Antibody variants against a Sphingomonadaceae DUF6894 domain-containing protein

Target, a DUF6894 domain-containing protein from Sphingomonadaceae: MGRYFFHLRDHTDEMLDPDGVELSGIVEACSVALEAARDTLSHDMKNGVLDLRYRIDVEHAVAGLVHSLPFKQAFSVIELD

Starting antibody VH and VL, each numbered sequentially: VH: EVQLVQSGAEVKKPGSSVKVSCKASGGIFSDYSVSWVRQAPGQGLEWMGVIYPLYGTTNYAQKFQGRVTITADESTSTAYMELSSLRSEDTAVYYCARSLTGGIEPPYWGQGTLVTVSS VL: NFMLTQPHSVSESPGKTVTISCTRSSGSGFIPGVQWYQQRPGSAPTTVIYENSKRPSGVPDRFSGSIDSSSNSASLTISGLKTEDEADYYCQSREIIRNILVFGGGTKLTVL

Predicted complex (target, then binder):
């Protein structure tokens, strides 16, 4: 239980989540991060772009940084071998 | 007690702009975000955008990007929404809603401002 | 594409219980941080539930909110229905990262 913040970061810049969201724990927070990454990538894909520069940093209000999800890890690529 | 008081109803011509104000009382103004939501007659709630006065940042719904400007004046505890290039389909009640960052309080809504765009 | 679907209308008799659903249109089964708003005709919305299940001060405890991750849904439950509960009800969530607020289409509750 606690409040989790989902920050968008790359090498140099960040967009901080000012509000956060109340979640039951880290398992749910990891699921939120995964879905958020996929939502963002889906929006970009509709515009013909796959922008993999970013990660989502998950911050617990008390414990600090508890999870980090690079966008490239939010999906799998299946290609013809 | 948190109260949001909006400016009065307006009648506008197509192609003009409207600026609606939302004066807040209670709490520290910069600790809150202010969203703008509109409701056309007989329709549901449509989010337009938000401002975070502490950070000076805004975020707009894609539908309104380029036509909407949301600002805040901390010295008067007032947020503003300006919508340009008005069309008849912009006729709606415009609401401000205030949320404490960090989610500790429920969102609070202003009384609404009717904007009528007559052609 | 993050959308919230609500039934268009629900009805129930005074004293009974009604549940209004709010379902995410697709995805992995998560609806983050849900608010529920009540809007009576001619009035501004008011918050009856925030952060999934919290009640603002002054909202009766017969209003409750819940999340069901297995069905991608949130629910507003109103027990002991009263005629003054007749209103439109909207759920609202937030698309994380893009920070876009998403509203359900609204549900008209009729108390007969």
């Amino acid at each position: 239980m606690g409040r989790y913040f989902f920050h968008l970061r790359d090498h140099t810049d960040e967009m901080l989540d000012p509000d956060g969201v109340e979640l039951s724990g880290i398992v749910e927070a990891c699921s939120v991060a995964l879905e958020a990454a996929r939502d963002t990538l889906s929006h970009d894909m509709k515009n013909g772009v796959l922008d993999l520069r970013y990660r989502i940093d998950v911050e617990h209000a008390v414990a600090g940084l508890v999870h980090s999800l690079p966008f490239k890890q939010a999906f799998s690529v299946i290609e013809l071998d | 007690e948190v109260q949001l008081v909006q400016s009065g109803a307006e009648v506008k011509k197509p192609g003009s702009s409207v600026k609606v104000s939302c004066k807040a009382s209670g709490g520290i103004f910069s600790d809150y975000s202010v969203s703008w939501v509109r409701q056309a007659p007989g329709q549901g709630l449509e989010w337009m955008g938000v401002i975070y006065p502490l950070y000076g940042t805004t975020n707009y719904a894609q539908k309104f990007q380029g036509r909407v400007t949301i600002t805040a004046d901390e010295s008067t505890s007032t947020a503003y929404m300006e919508l340009s290039s008005l069309r008849s389909e912009d006729t709606a009640v415009y609401y401000c809603a205030r949320s404490l960052t960090g989610g500790i309080e429920p969102p609070y809504w202003g009384q609404g401002t009717l904007v009528t765009v007559s052609s | 594409n993050f959308m919230l679907t609500q039934p268009h209308s629900v009805s129930e008799s005074p004293g009974k219980t009604v549940t209004i659903s709010c379902t995410r249109s697709s995805g992995s089964g998560f609806i983050p941080g849900v608010q529920w708003y009540q809007q009576r005709p001619g009035s501004a919305p008011t918050t009856v539930i925030y952060e999934n299940s919290k009640r603002p001060s002054g909202v009766p405890d017969r209003f409750s909110g819940s999340i069901d991750s297995s069905s991608n849904s949130a629910s507003l439950t109103i027990s002991g229905l009263k005629t003054e509960d007749e209103a439109d009800y909207y759920c609202q969530s937030r698309e994380i990262i893009r920070n876009i607020l998403v509203f359900g289409g609204g549900t008209k509750l009729t108390v007969l």

All structures here are computed models of the complex, and the binding outcomes are predictions drawn from them, not measurements.

1. R to T at VL position 98 leaves computed binding about the same. The arginine rests against target H43, whereas threonine finds no steady partner, so that contact appears dispensable. The starting design remains the baseline.

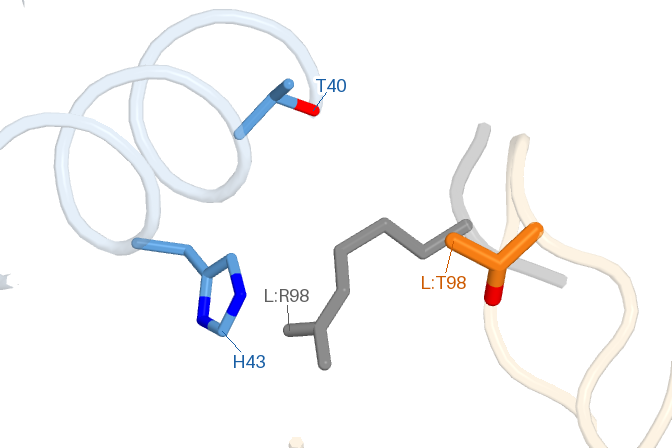
R to T at VL position 98, with the old side chain gray, the new one orange, and target T40 and H43 blue. Throughout, dashed lines are the polar contacts of just the one model drawn; the text follows the consensus of the predictions, so the two can differ.

2. R to Y at VL position 94 is predicted to impair binding severely. The arginine forms a salt bridge with target D17 and a hydrogen bond to the target G20 backbone. With tyrosine, the antibody cannot be placed reliably on the target, suggesting that this positive side chain anchors the complex. The baseline keeps arginine.

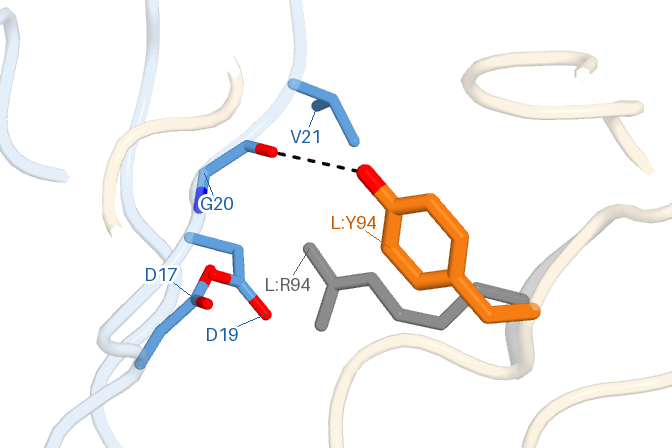
R to Y at VL position 94, with target D17, D19, G20 and V21.

3. I to V at VL position 96 makes little difference to the modelled interaction. Isoleucine contacts target F6 and A36, while valine contacts target F6 and V32. This hydrophobic patch seems to accept either branched side chain, and isoleucine stays.

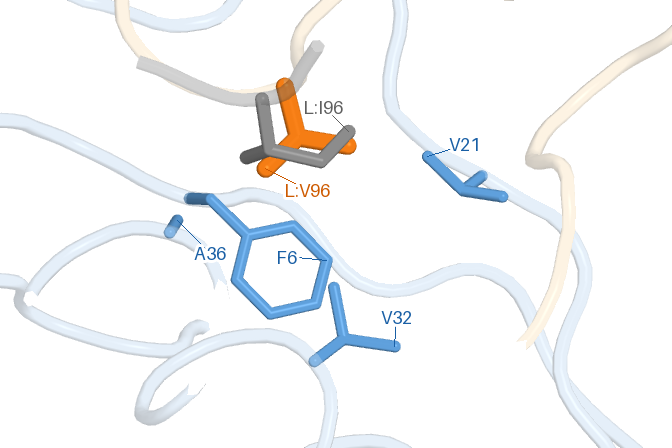
I to V at VL position 96, with target F6, V21, V32 and A36.

4. G to W at VH position 103 gives a comparable predicted binder. Glycine only grazes target R3 and D19, and tryptophan lies against both. Meanwhile VL I96 loses contact with target A36, which may offset the added packing. The baseline is unchanged.

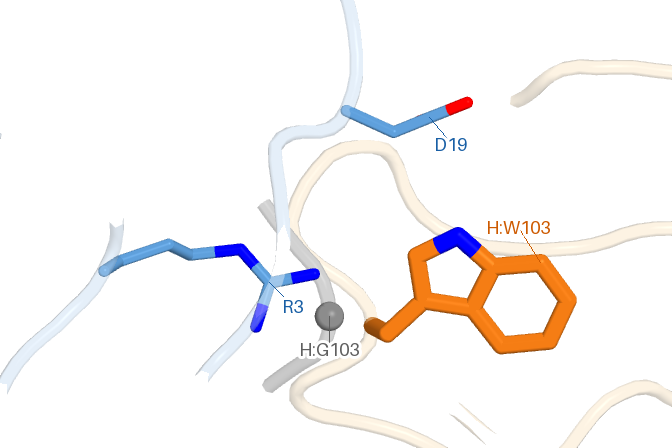
G to W at VH position 103, with target R3 and D19.

5. P to A at VH position 107 is predicted to destabilize the complex. Neither residue contacts the target steadily, but the VH G102 backbone loses its hydrogen bond to target R3, and VH Y52 and VL F30 lose some packing. Proline's rigidity may help shape CDR-H3, although direct contacts cannot explain the result. Proline is retained.

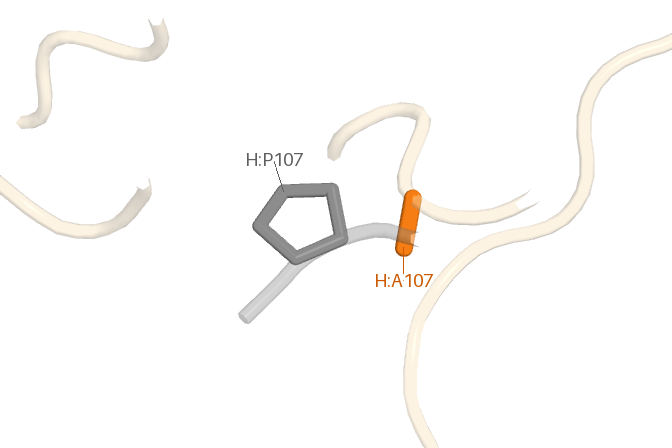
P to A at VH position 107, with no target residue near enough to show.

6. With G to Y at VH position 102 and R to N at VL position 94, computed binding goes down sharply. No dependable arrangement of the complex emerges, so the new contacts are unknown. Losing the salt bridge to target D17 is a plausible cause, as in variant 2, but tyrosine could also disturb the backbone hydrogen bond from VH position 102 to target R3. Neither substitution is kept.

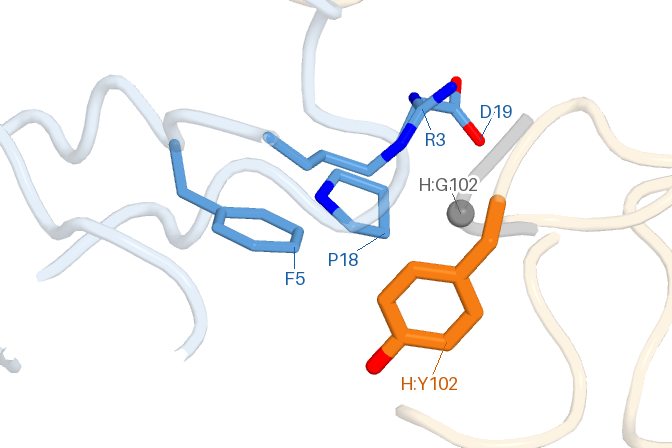
G to Y at VH position 102, with target R3, F5, P18 and D19.

7. F to L at VL position 30 is predicted to improve binding. Phenylalanine lies against target E28 and V32, whereas leucine meets target S31 and V32. The smaller, flexible side chain may fit this helical surface better. Elsewhere, VH T101 gains contact with target P18, and the VH G103 backbone bonds to target R3. This variant becomes the baseline.

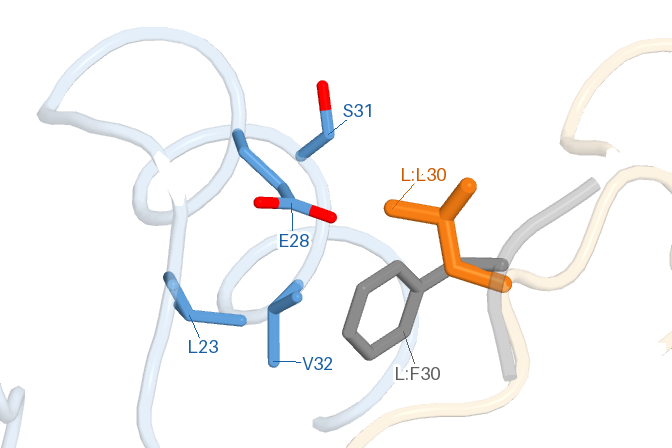
F to L at VL position 30, with target L23, E28, S31 and V32.

8. After P to V at VL position 32, the modelled interaction gets stronger. Proline only brushes target V21 and V32, while valine settles against both, and VL I96 also reaches target V21. Fuller hydrophobic packing apparently outweighs the loss of a salt bridge between VL R24 and target E35. The substitution joins the baseline.

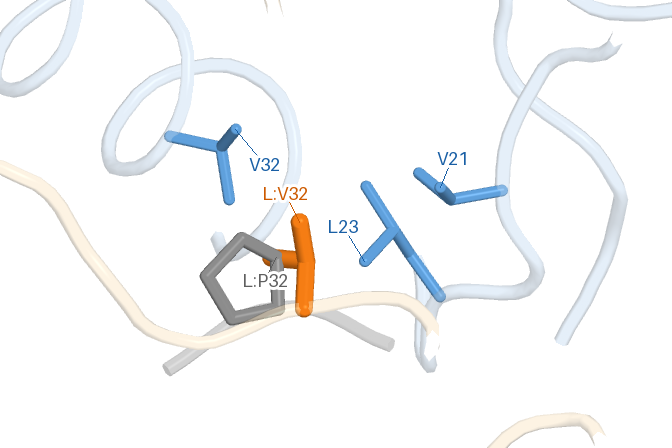
P to V at VL position 32, with target V21, L23 and V32.

9. Combining Y to F at VH position 52 with I to N at VL position 97 gives a much poorer predicted binder. Phenylalanine still meets target P18, but lacks the hydroxyl that bonds to target D19. Asparagine keeps contact with target I56 but loses target L8 and A36, and puts a polar amide beside a nonpolar surface. Either substitution could be responsible, and both are dropped.

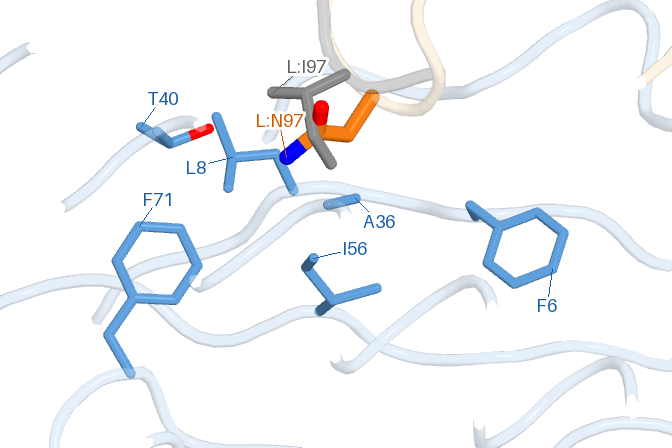
I to N at VL position 97, with target F6, L8, A36, T40, I56 and F71.

10. Together, G to D at VH position 56 and L to Y at VL position 101 are predicted to stabilize the complex. VH position 56 has no steady target partner before or after. At VL position 101, tyrosine forms a hydrogen bond to target D19 that leucine cannot offer. That bond is the likelier explanation, though no variant separates the substitutions. Both enter the baseline.

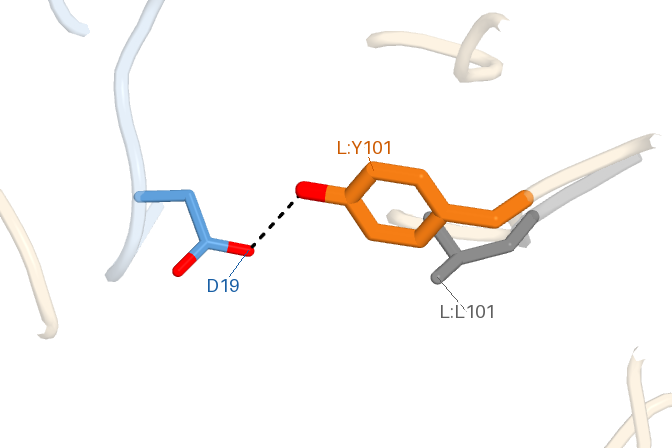
L to Y at VL position 101, with target D19.

11. Y to R at VH position 52 weakens the modelled interaction. Arginine keeps contact with target P18 and forms a salt bridge with target D19, replacing tyrosine's packing and hydrogen bond there. Nearby CDR-H3 contacts also rearrange. Charge pairing seems an incomplete substitute for a ring bearing a hydroxyl, and tyrosine stays.

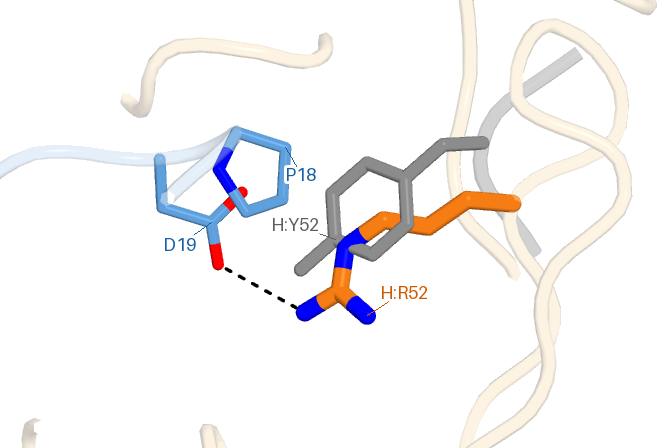
Y to R at VH position 52, with target P18 and D19.

12. With I to T at VH position 104, computed binding holds roughly level. Isoleucine leans against target E22, while threonine forms hydrogen bonds to target R3 and E22. These bonds may simply compensate for lost packing and displaced water. The baseline keeps isoleucine.

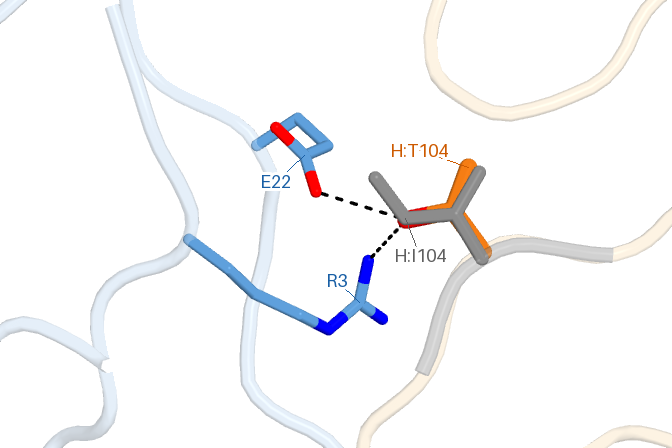
I to T at VH position 104, with target R3 and E22.

13. Y to T at VH position 52 is predicted to impair binding greatly. Threonine touches target P18 but no longer engages target D19, probably because its hydroxyl cannot reach. This fits the milder loss with arginine, which preserves a polar link to that aspartate. The baseline stands.

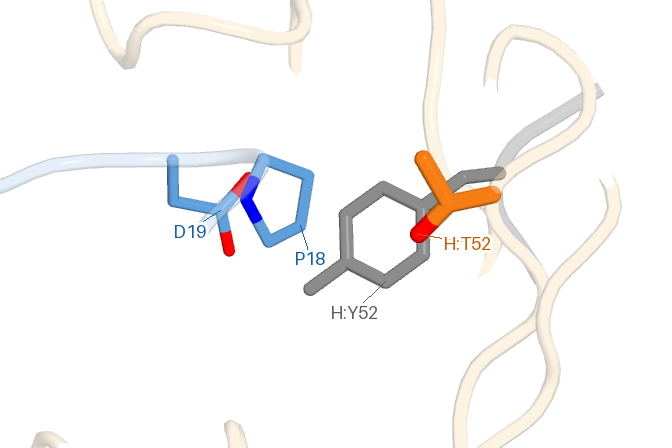
Y to T at VH position 52, with target P18 and D19.

14. I to L at VL position 97 has no clear effect on predicted binding. Both isomers sit against target A36 and I56, suggesting that this nonpolar site tolerates a change in branching. Leucine is not carried forward.

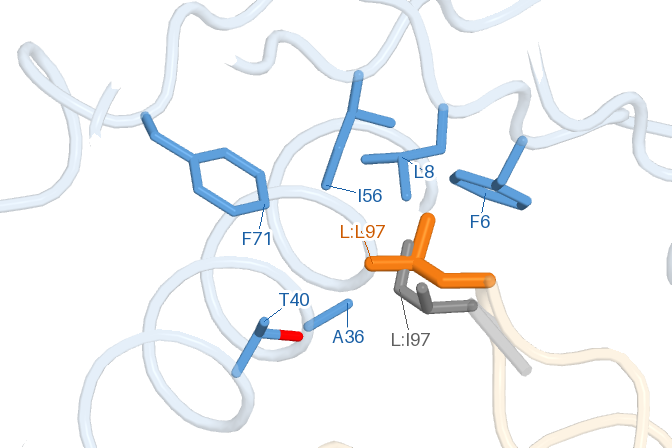
I to L at VL position 97, with target F6, L8, A36, T40, I56 and F71.

15. When S to R at VL position 28 accompanies G to R at VL position 33, computed binding goes down. Both original residues only skim the target. VL R28 gains a salt bridge with target E35 but approaches target R38, and VL R33 bonds to the target G20 backbone but approaches target R3. Repulsion between positive charges at either site may outweigh these gains, and VL V32 also loses contact with target V32. The pair is discarded.

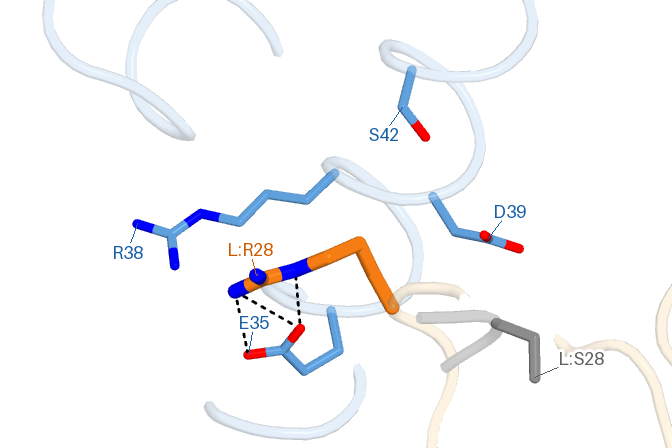
S to R at VL position 28, with target E35, R38, D39 and S42.

16. Y to L at VH position 55, paired with K to F at VL position 54, leaves the modelled interaction about as strong. Leucine preserves tyrosine's contact with target P18, and phenylalanine reaches target E22 where lysine has no steady partner. VL N99, however, loses contact with target P18, so small effects may cancel. Neither substitution is adopted.

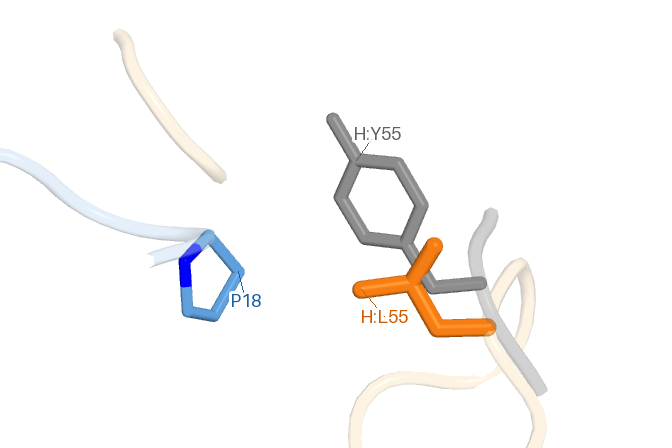
Y to L at VH position 55, with target P18.

17. G to M at VH position 102 with E to W at VL position 51 yields a poorer predicted binder. Methionine keeps the backbone hydrogen bond with target P18 and adds packing against target F5 and P18. Tryptophan covers target R3, G20, V21 and E22, but gives up glutamate's salt bridge to target R3 and its bond to the target E22 backbone. Those polar losses may dominate, although neither substitution is tested alone. The baseline is retained.

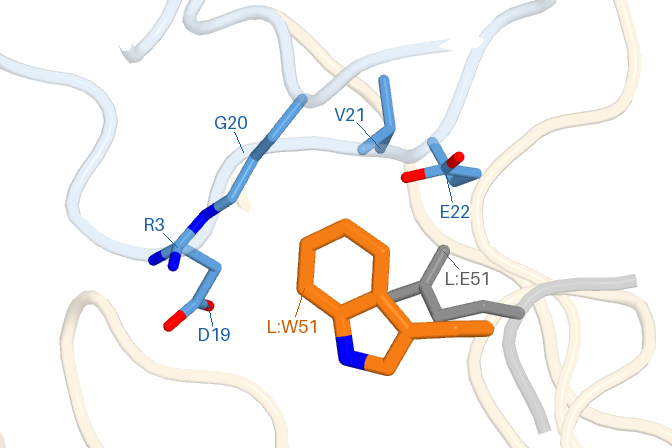
E to W at VL position 51, with target R3, D19, G20, V21 and E22.

Variant 10 ranks best overall and is a far better predicted binder than the start, with a confidently modelled interface. It carries VL L30, V32 and Y101 together with VH D56.

Its sequences are: VH: EVQLVQSGAEVKKPGSSVKVSCKASGGIFSDYSVSWVRQAPGQGLEWMGVIYPLYDTTNYAQKFQGRVTITADESTSTAYMELSSLRSEDTAVYYCARSLTGGIEPPYWGQGTLVTVSS VL: NFMLTQPHSVSESPGKTVTISCTRSSGSGLIVGVQWYQQRPGSAPTTVIYENSKRPSGVPDRFSGSIDSSSNSASLTISGLKTEDEADYYCQSREIIRNIYVFGGGTKLTVL

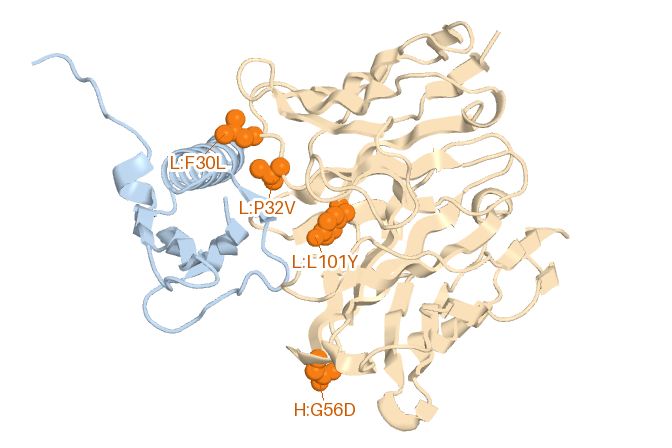
The final complex, with the target pale blue, the antibody pale orange, and side chains that differ from the start as orange spheres.

Around the target's D17 to G20 loop and the adjoining strands, the predictions favor precisely placed polar groups. These are an arginine at VL 94 for target D17, tyrosines at VH 52 and probably VL 101 for target D19, and probably a glutamate at VL 51 for target R3. The backbones of VH G102 and G103 add hydrogen bonds to target P18 and R3, respectively.

On the hydrophobic surface formed by target F6, V21, V32, A36 and I56, the predictions favor aliphatic side chains: leucine at VL 30, valine at VL 32, isoleucine or valine at VL 96, and isoleucine or leucine at VL 97.

The models argue against replacing VL R94, VH Y52 or VH P107, even though the proline has no steady target contact. Paired substitutions suggest, less certainly, avoiding a polar residue at VL 97 and positive charges near target R3 or R38. Extra bulk or extra contacts alone do not reliably raise predicted binding.